The target is PTS fructose transporter subunit IIA from Enterococcus, or possibly one domain of it.

Target sequence: MRKIVIATHSMMAKGLKDTLEFIIGPQKSLLAITAYIDSDYSINQEIEQLFSDLAPDDELIVTVDLLGGSVSNAFSEQIGKDNFYLISGVNLPLLLELCLSGEQDTKKLIQKAMNSGNEGIVLVNELLEKTEEDDF

Starting nanobody, numbered sequentially along the chain: QVQLVESGGGLVQAGGSLRLSCAASGFTGSVKLMYWYRQAPGKEREWVAAILTLLGITEYADSVKGRFTISRDNAKNTVYLQMNSLKPEDTAVYYCYVDYGDEYWGQGTQVTVSA

Folding the sequences together gives this model.
Amino acid sequence: MRKIVIATHSMMAKGLKDTLEFIIGPQKSLLAITAYIDSDYSINQEIEQLFSDLAPDDELIVTVDLLGGSVSNAFSEQIGKDNFYLISGVNLPLLLELCLSGEQDTKKLIQKAMNSGNEGIVLVNELLEKTEEDDF
Amino acid sequence: QVQLVESGGGLVQAGGSLRLSCAASGFTGSVKLMYWYRQAPGKEREWVAAILTLLGITEYADSVKGRFTISRDNAKNTVYLQMNSLKPEDTAVYYCYVDYGDEYWGQGTQVTVSA
Repeated sequence: MRKIVIATHSMMAKGLKDTLEFIIGPQKSLLAITAYIDSDYSINQEIEQLFSDLAPDDELIVTVDLLGGSVSNAFSEQIGKDNFYLISGVNLPLLLELCLSGEQDTKKLIQKAMNSGNEGIVLVNELLEKTEEDDF
Repeated sequence: QVQLVESGGGLVQAGGSLRLSCAASGFTGSVKLMYWYRQAPGKEREWVAAILTLLGITEYADSVKGRFTISRDNAKNTVYLQMNSLKPEDTAVYYCYVDYGDEYWGQGTQVTVSA
């Protein structure tokens, strides 16, 4: 019912899917779209096929690489359809939350996933630093 | 033959505790992400908790957070649900669930909490 798509320029989507499934095991609802890998590639045909394969009660969460990139812009044309959600700036912590949580409220799930994605980008050097000013 | 077998359900008074178990067998690899769901009479099945063993991550539905604890014994490939401070609203059939390229459900175990 809830389908999660990773759609990126080139092989990033496959790498993310493979890595995610290494961590959590194979996932039936997880799809990868590797855009522009050959000269006759059509992102619009991929999007049409994806939407035509949906059952009426399916939810579709699409995660893409770059905000404002051609993959993001092509999927943005579908915004307004029921049960379709588009998230840019995909990373592994975001995807882990989308797949790990059993949260049935989709908007609540997406907010948790975005928080996990943002919190997963840190300068680890600074996490280990001691600061006396915070103690005061 | 893939199997999920729940046990540990029963009748308990409000405020009491129960511990559920789910034994997973027949998978071709290590099952890493496991869930508990429940279904009360006349209601839709709802998520309760999840555990990802590799990273030690647990998550809970708001209705059970602070009262229920999911845990796992990796050596036995068994997941547990420790249920404390039980309420009549927790009365349901509890199911173990795994997505492992396909969806797998246990047969369920009944938990009944009397007032």

All structures and outcomes here are computed predictions, and none has been measured.

## Variant 1

What does L33W + L54Y + D99T do to the starting nanobody?

Predicted binding is greatly reduced, and the model cannot place the variant reliably. Originally, L33 in CDR1 rests against target I24 and L100, L54 in CDR2 touches target I23, and D99 in CDR3 makes a backbone hydrogen bond to target Q27. The new rings may crowd the hydrophobic contacts, but no single mutation can be blamed.

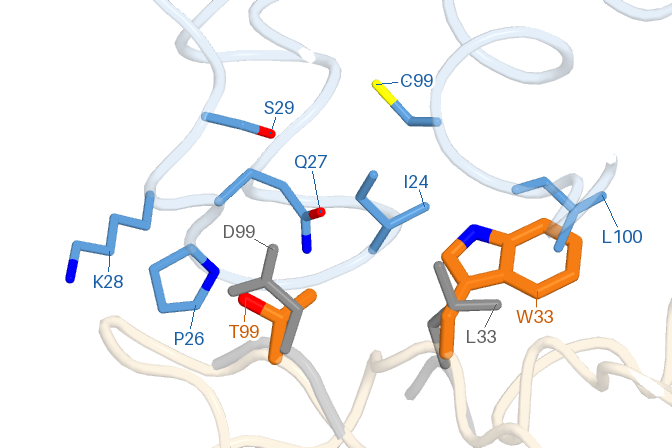
D99T and L33W on the earlier pose near target I24, Q27 and L100, with old side chains gray, new ones orange and target residues blue. Only one of the repeated predictions is pictured each time, with dashes for its possible hydrogen bonds; the discussion ignores those that don't recur across predictions.

## Variant 2

How does L33Y + Y35M in CDR1 compare with the start?

The calculation strongly disfavors it and finds no dependable binding mode. Binder Y35 hydrogen-bonds to the target backbone at C99 and L100, a role for which methionine lacks the hydroxyl. That loss, or the ring replacing binder L33, could be responsible.

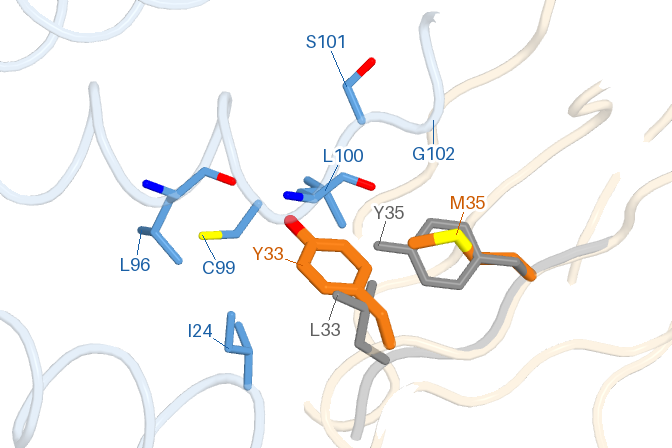
L33Y and Y35M on the earlier pose near target I24, C99 and L100.

## Variant 3

What follows from D99N + G101A + D102Y, all in CDR3?

Predicted binding is reduced, and the complex becomes uncertain. These binder positions originally hold one target loop: D99 bonds to Q27, G101 pairs backbone to backbone with P26, and D102 forms a salt bridge with K28. Tyrosine removes that charge pairing and alanine restricts the backbone, so either may contribute.

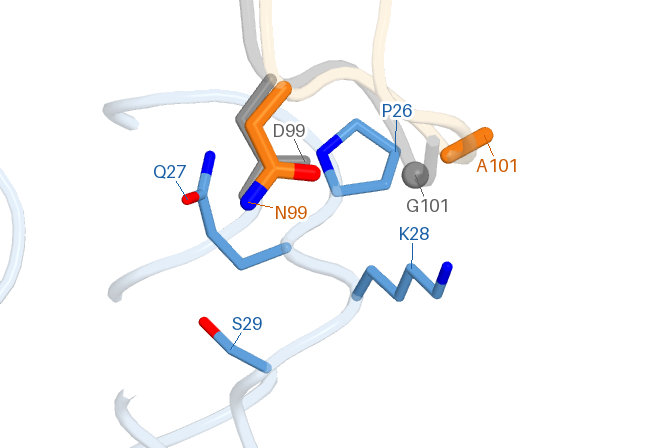
D99N and G101A beside target P26, Q27 and K28.

## Variant 4

How does the nanobody respond to K32Y + L55F + G101R?

Predicted binding falls sharply, leaving no trustworthy structure. Binder K32 lies against target I24, and L55 in CDR2 against target I23. All three replacements add bulk, including at the glycine that meets target P26, so crowding is plausible but cannot be localized.

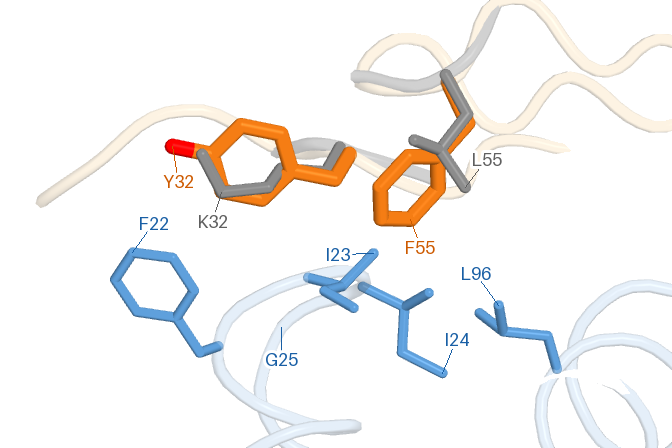
K32Y and L55F on the earlier pose near target F22, I23 and I24.

## Variant 5

What is the effect of K32L alone?

It is disfavored by the calculation, which no longer settles on an orientation. Leucine might seem a natural partner for target I24, so the old contact does not explain the result. This CDR1 position may be partly exposed and better suited to a polar side chain.

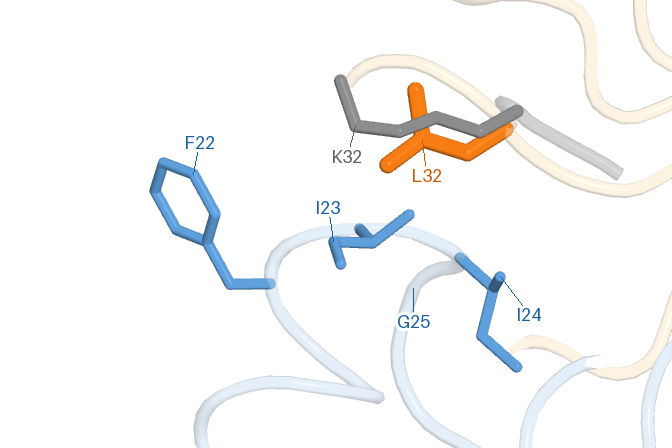
K32L beside target I23, I24 and G25.

## Variant 6

What happens with K32S + L33G?

Predicted binding is much reduced, and the binder's placement is unclear. Both original residues touch target I24, and binder L33 also reaches target L100. Shrinking them probably uncovers this hydrophobic surface, while glycine may also loosen CDR1.

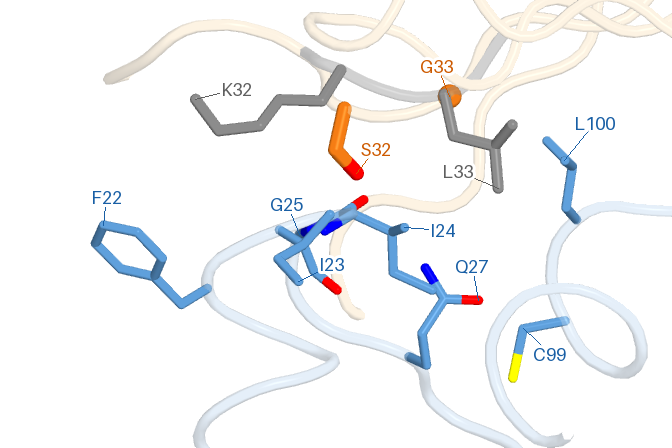
L33G and K32S on the earlier pose near target I24 and L100.

## Variant 7

Where does L33W + G101L leave the design?

It is strongly disfavored, with no reliable complex to inspect. Tryptophan needs more room than leucine at target I24 and L100, and a side chain at binder position 101 could disturb the backbone bond to target P26. Every aromatic so far at position 33 comes with other mutations, so its own effect is unproven.

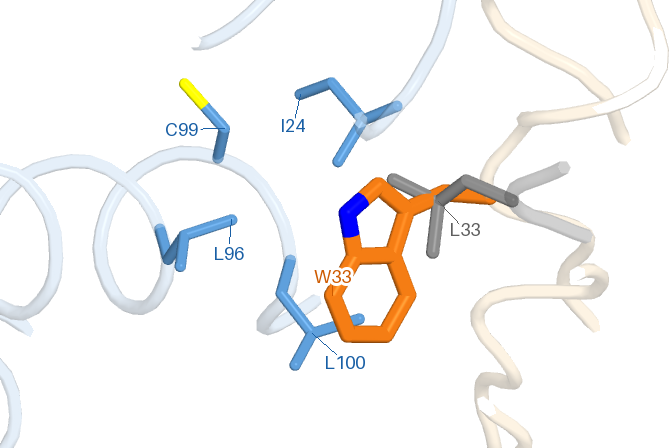
L33W on the earlier pose near target I24, C99 and L100.

## Variant 8

How does L33M + I57L fare?

Predicted binding is improved, and this variant replaces the start as the current lead. Binder M33 still covers target I24 and L100, and L57 in CDR2 still meets target L100. Elsewhere, binder W47 gains a backbone hydrogen bond to target Q104 and binder E59 a salt bridge with target K112, while binder D99 loses its hold on target Q27. Reshaping two nonpolar side chains may let the surfaces settle better, though neither mutation is tested alone.

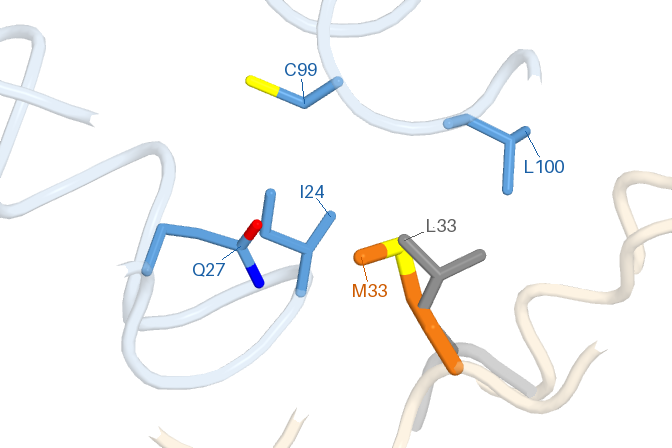
L33M beside target I24, C99 and L100.

## Variant 9

What does I51L + L55F + G101A do to the current lead?

Predicted binding drops steeply, and the arrangement of the two chains is doubtful. In CDR2, I51 only grazes target L100, whereas L55 sits against target I23. The phenylalanine ring or the loss of glycine opposite target P26 seems a likelier cause than I51L, but they are not separated here.

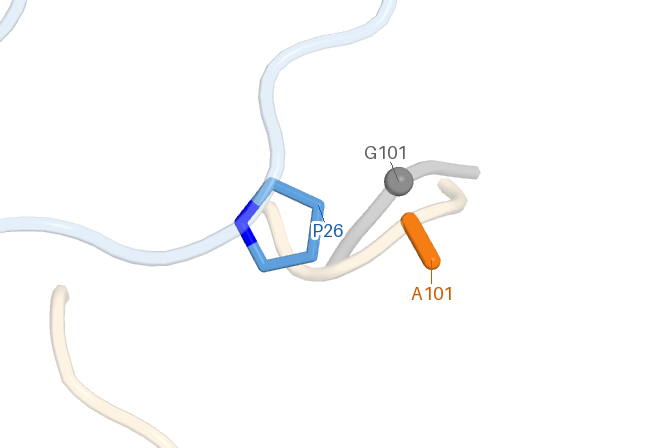
G101A beside target P26.

## Variant 10

What about G101M by itself?

The calculation strongly disfavors it and offers no convincing complex. Binder G101 bonds to target P26 through its backbone. Glycine permits close approach and backbone angles that other residues resist, and this single mutation suggests that CDR3 needs one or both.

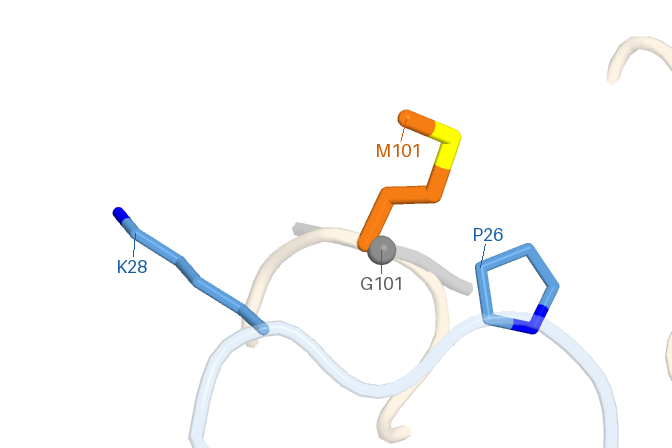
G101M beside target P26 and K28.

## Variant 11

What does D99N do on its own?

Predicted binding is improved, so N99 joins M33 and L57 in the current lead. Binder D99 has only been brushing target P26 and Q27, whereas asparagine hydrogen-bonds to Q27. Binder K32 also gains contact with target I23. A neutral amide can both donate and accept hydrogen bonds, which may suit glutamine better than a carboxylate does. In variant 3, the accompanying mutations probably masked any benefit.

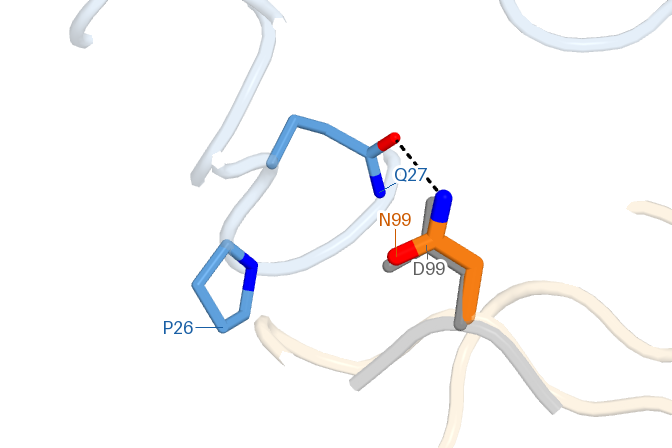
D99N beside target P26 and Q27.

## Variant 12

How does S30D + M33L in CDR1 compare with the current lead?

Predicted binding is essentially unchanged, and neither mutation is kept. Binder position 30 has no persistent target contact as serine or aspartate. Leucine at 33 retains target I24 but loses target L100, as do binder Y35 and L52 in their packing, and binder K32 leaves target I23. These losses have little apparent cost, suggesting that position 33 accepts either leucine or methionine.

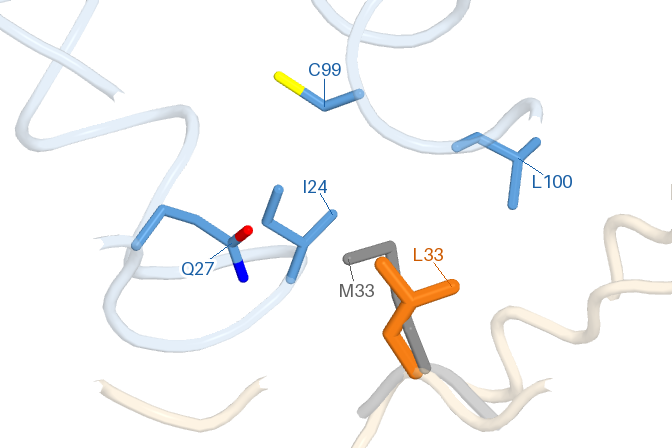
M33L beside target I24, C99 and L100.

## Variant 13

What comes of Y35V + A50I?

Predicted binding is greatly reduced, with no well-defined docking. Binder Y35 both leans on target L100 and hydrogen-bonds to the target backbone at C99 and L100, bonds a valine side chain cannot make. A50 in CDR2 just skims target L100, and isoleucine may not fit there. Both Y35 replacements implicate the tyrosine, although neither isolates it.

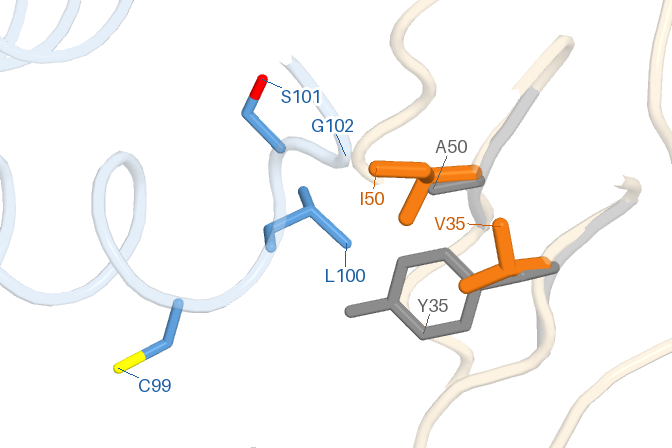
Y35V and A50I on the earlier pose near target C99, L100 and S101.

## Variant 14

How is L52F + E59L + Y100H judged?

It is heavily disfavored, and the modelled interface is unreliable. In CDR2, L52 touches target I23, I24 and L100, while E59 lies against target L100 near the like-charged target E97. Binder Y100 rests on target P26. Any relief from removing charge repulsion is apparently outweighed, perhaps by crowding at position 52 or poorer packing on the proline.

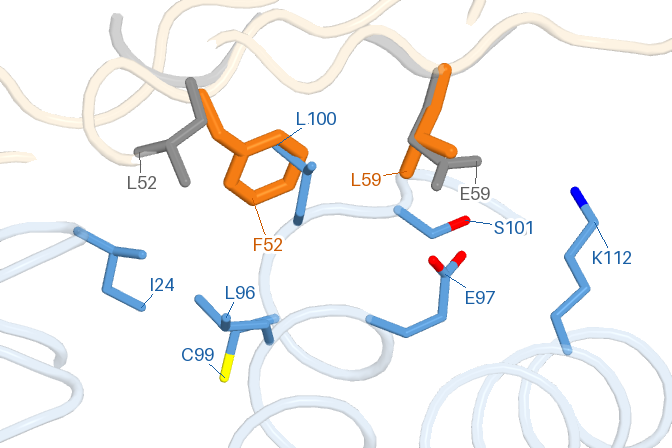
E59L and L52F on the earlier pose near target I24, E97, L100 and K112.

## Variant 15

What is the result of S30D + K32N + L54N?

The calculation favors it, and all three mutations enter the current lead. Binder N54 trades leucine's packing on target I23 for a hydrogen bond to that residue's backbone. Binder N32 only brushes target I23, where lysine lay against both I23 and I24, and D30 stays without a lasting contact. Binder Y100 also gains packing on target G25. Small polar residues may suit the rim of the hydrophobic patch, but the credit cannot be divided.

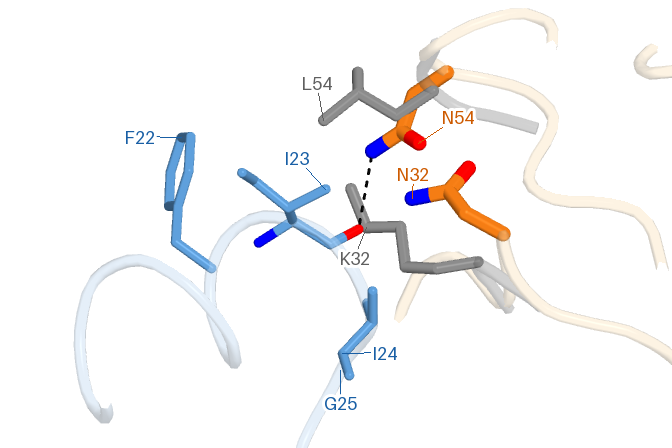
K32N and L54N beside target F22, I23 and I24.

## Variant 16

What happens when G101A is the only mutation?

Predicted binding is sharply reduced, and no credible pose emerges. Even a methyl group seems incompatible with the binder's backbone pairing to target P26. This strengthens the case for glycine and may help explain variants 3 and 9.

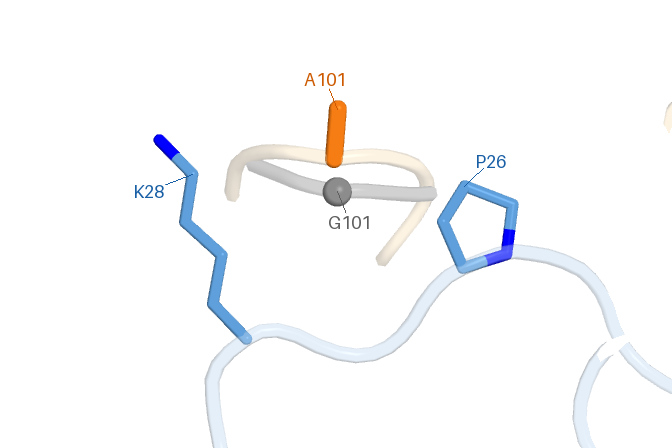
G101A on the earlier pose near target P26 and K28.

## Variant 17

How does N99F affect the current lead?

The mutation is strongly disfavored. Phenylalanine spreads over target P26, Q27 and K28 but gives up both backbone and side-chain hydrogen bonds to Q27. Binder Y100 loses target G25 and P26, and binder L57 loses target L100. A new bond from binder N32 to the target I23 backbone, and packing of binder W47 on target S101, do not compensate. The ring probably displaces neighbors that matter more.

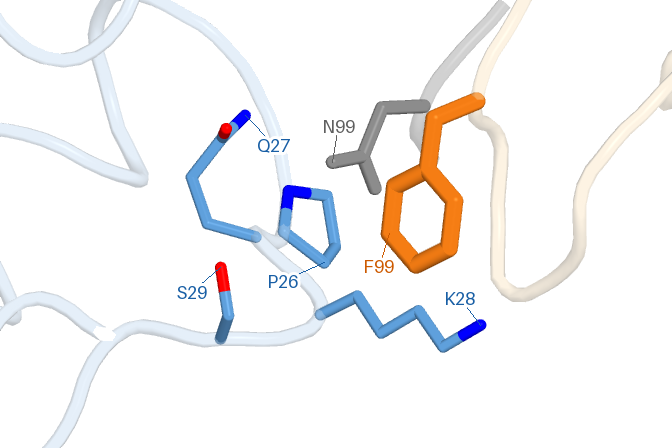
N99F beside target P26, Q27 and K28.

## Variant 18

What does D102E do in CDR3?

Predicted binding is greatly reduced. Binder D102 forms a salt bridge with target K28, but glutamate keeps no consistent contact with the target. The charge is the same, so the extra methylene probably misplaces the carboxylate or alters the loop.

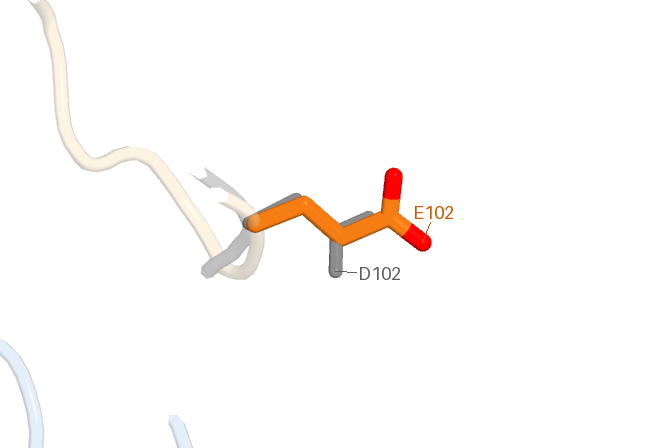
D102E, with the earlier binder laid onto the new pose and no target residue near enough to draw.

## What the target wants

The best design is variant 15, carrying S30D + K32N + L33M + L54N + I57L + D99N. Its modelled interface is confident, and its predicted binding is greatly improved over the start.

Final sequence: QVQLVESGGGLVQAGGSLRLSCAASGFTGDVNMMYWYRQAPGKEREWVAAILTNLGLTEYADSVKGRFTISRDNAKNTVYLQMNSLKPEDTAVYYCYVNYGDEYWGQGTQVTVSA

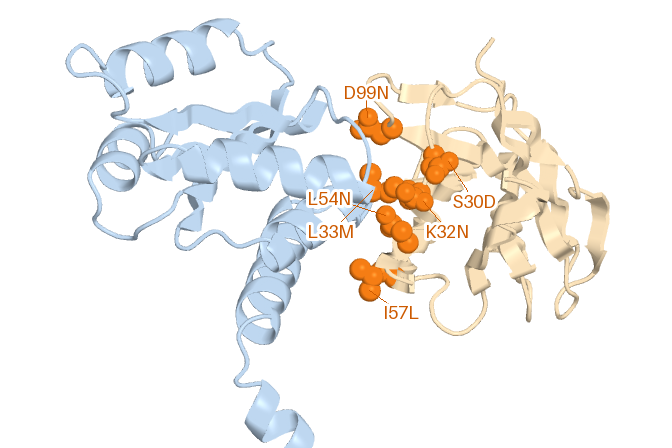
The final complex, with the target pale blue, the binder pale orange and side chains that differ from the start as orange spheres.

The predictions favor medium-sized, nonaromatic hydrophobic side chains at binder positions 33, 52, 55 and 57, covering target I23, I24 and L100. Around this patch, they favor reaching the target backbone with polar groups, as binder Y35 does at C99 and L100 and binder N54 at I23.

Along the target's G25 to K28 loop, the favored CDR3 has asparagine at 99 for Q27, tyrosine at 100 against G25 and P26, glycine at 101 for the P26 backbone, and aspartate at 102 for K28. Binder R45 and W47 add backbone bonds to target Q104, while binder E59 and D62 pair with target K112 and K108, although these roles are not tested individually.

The clearest changes to avoid in the calculations are adding a side chain at binder position 101, phenylalanine at 99, glutamate at 102 and, less severely, leucine at 32. Replacing binder Y35 or putting aromatic rings on the hydrophobic patch also looks unfavorable, though that evidence comes only from combined mutations.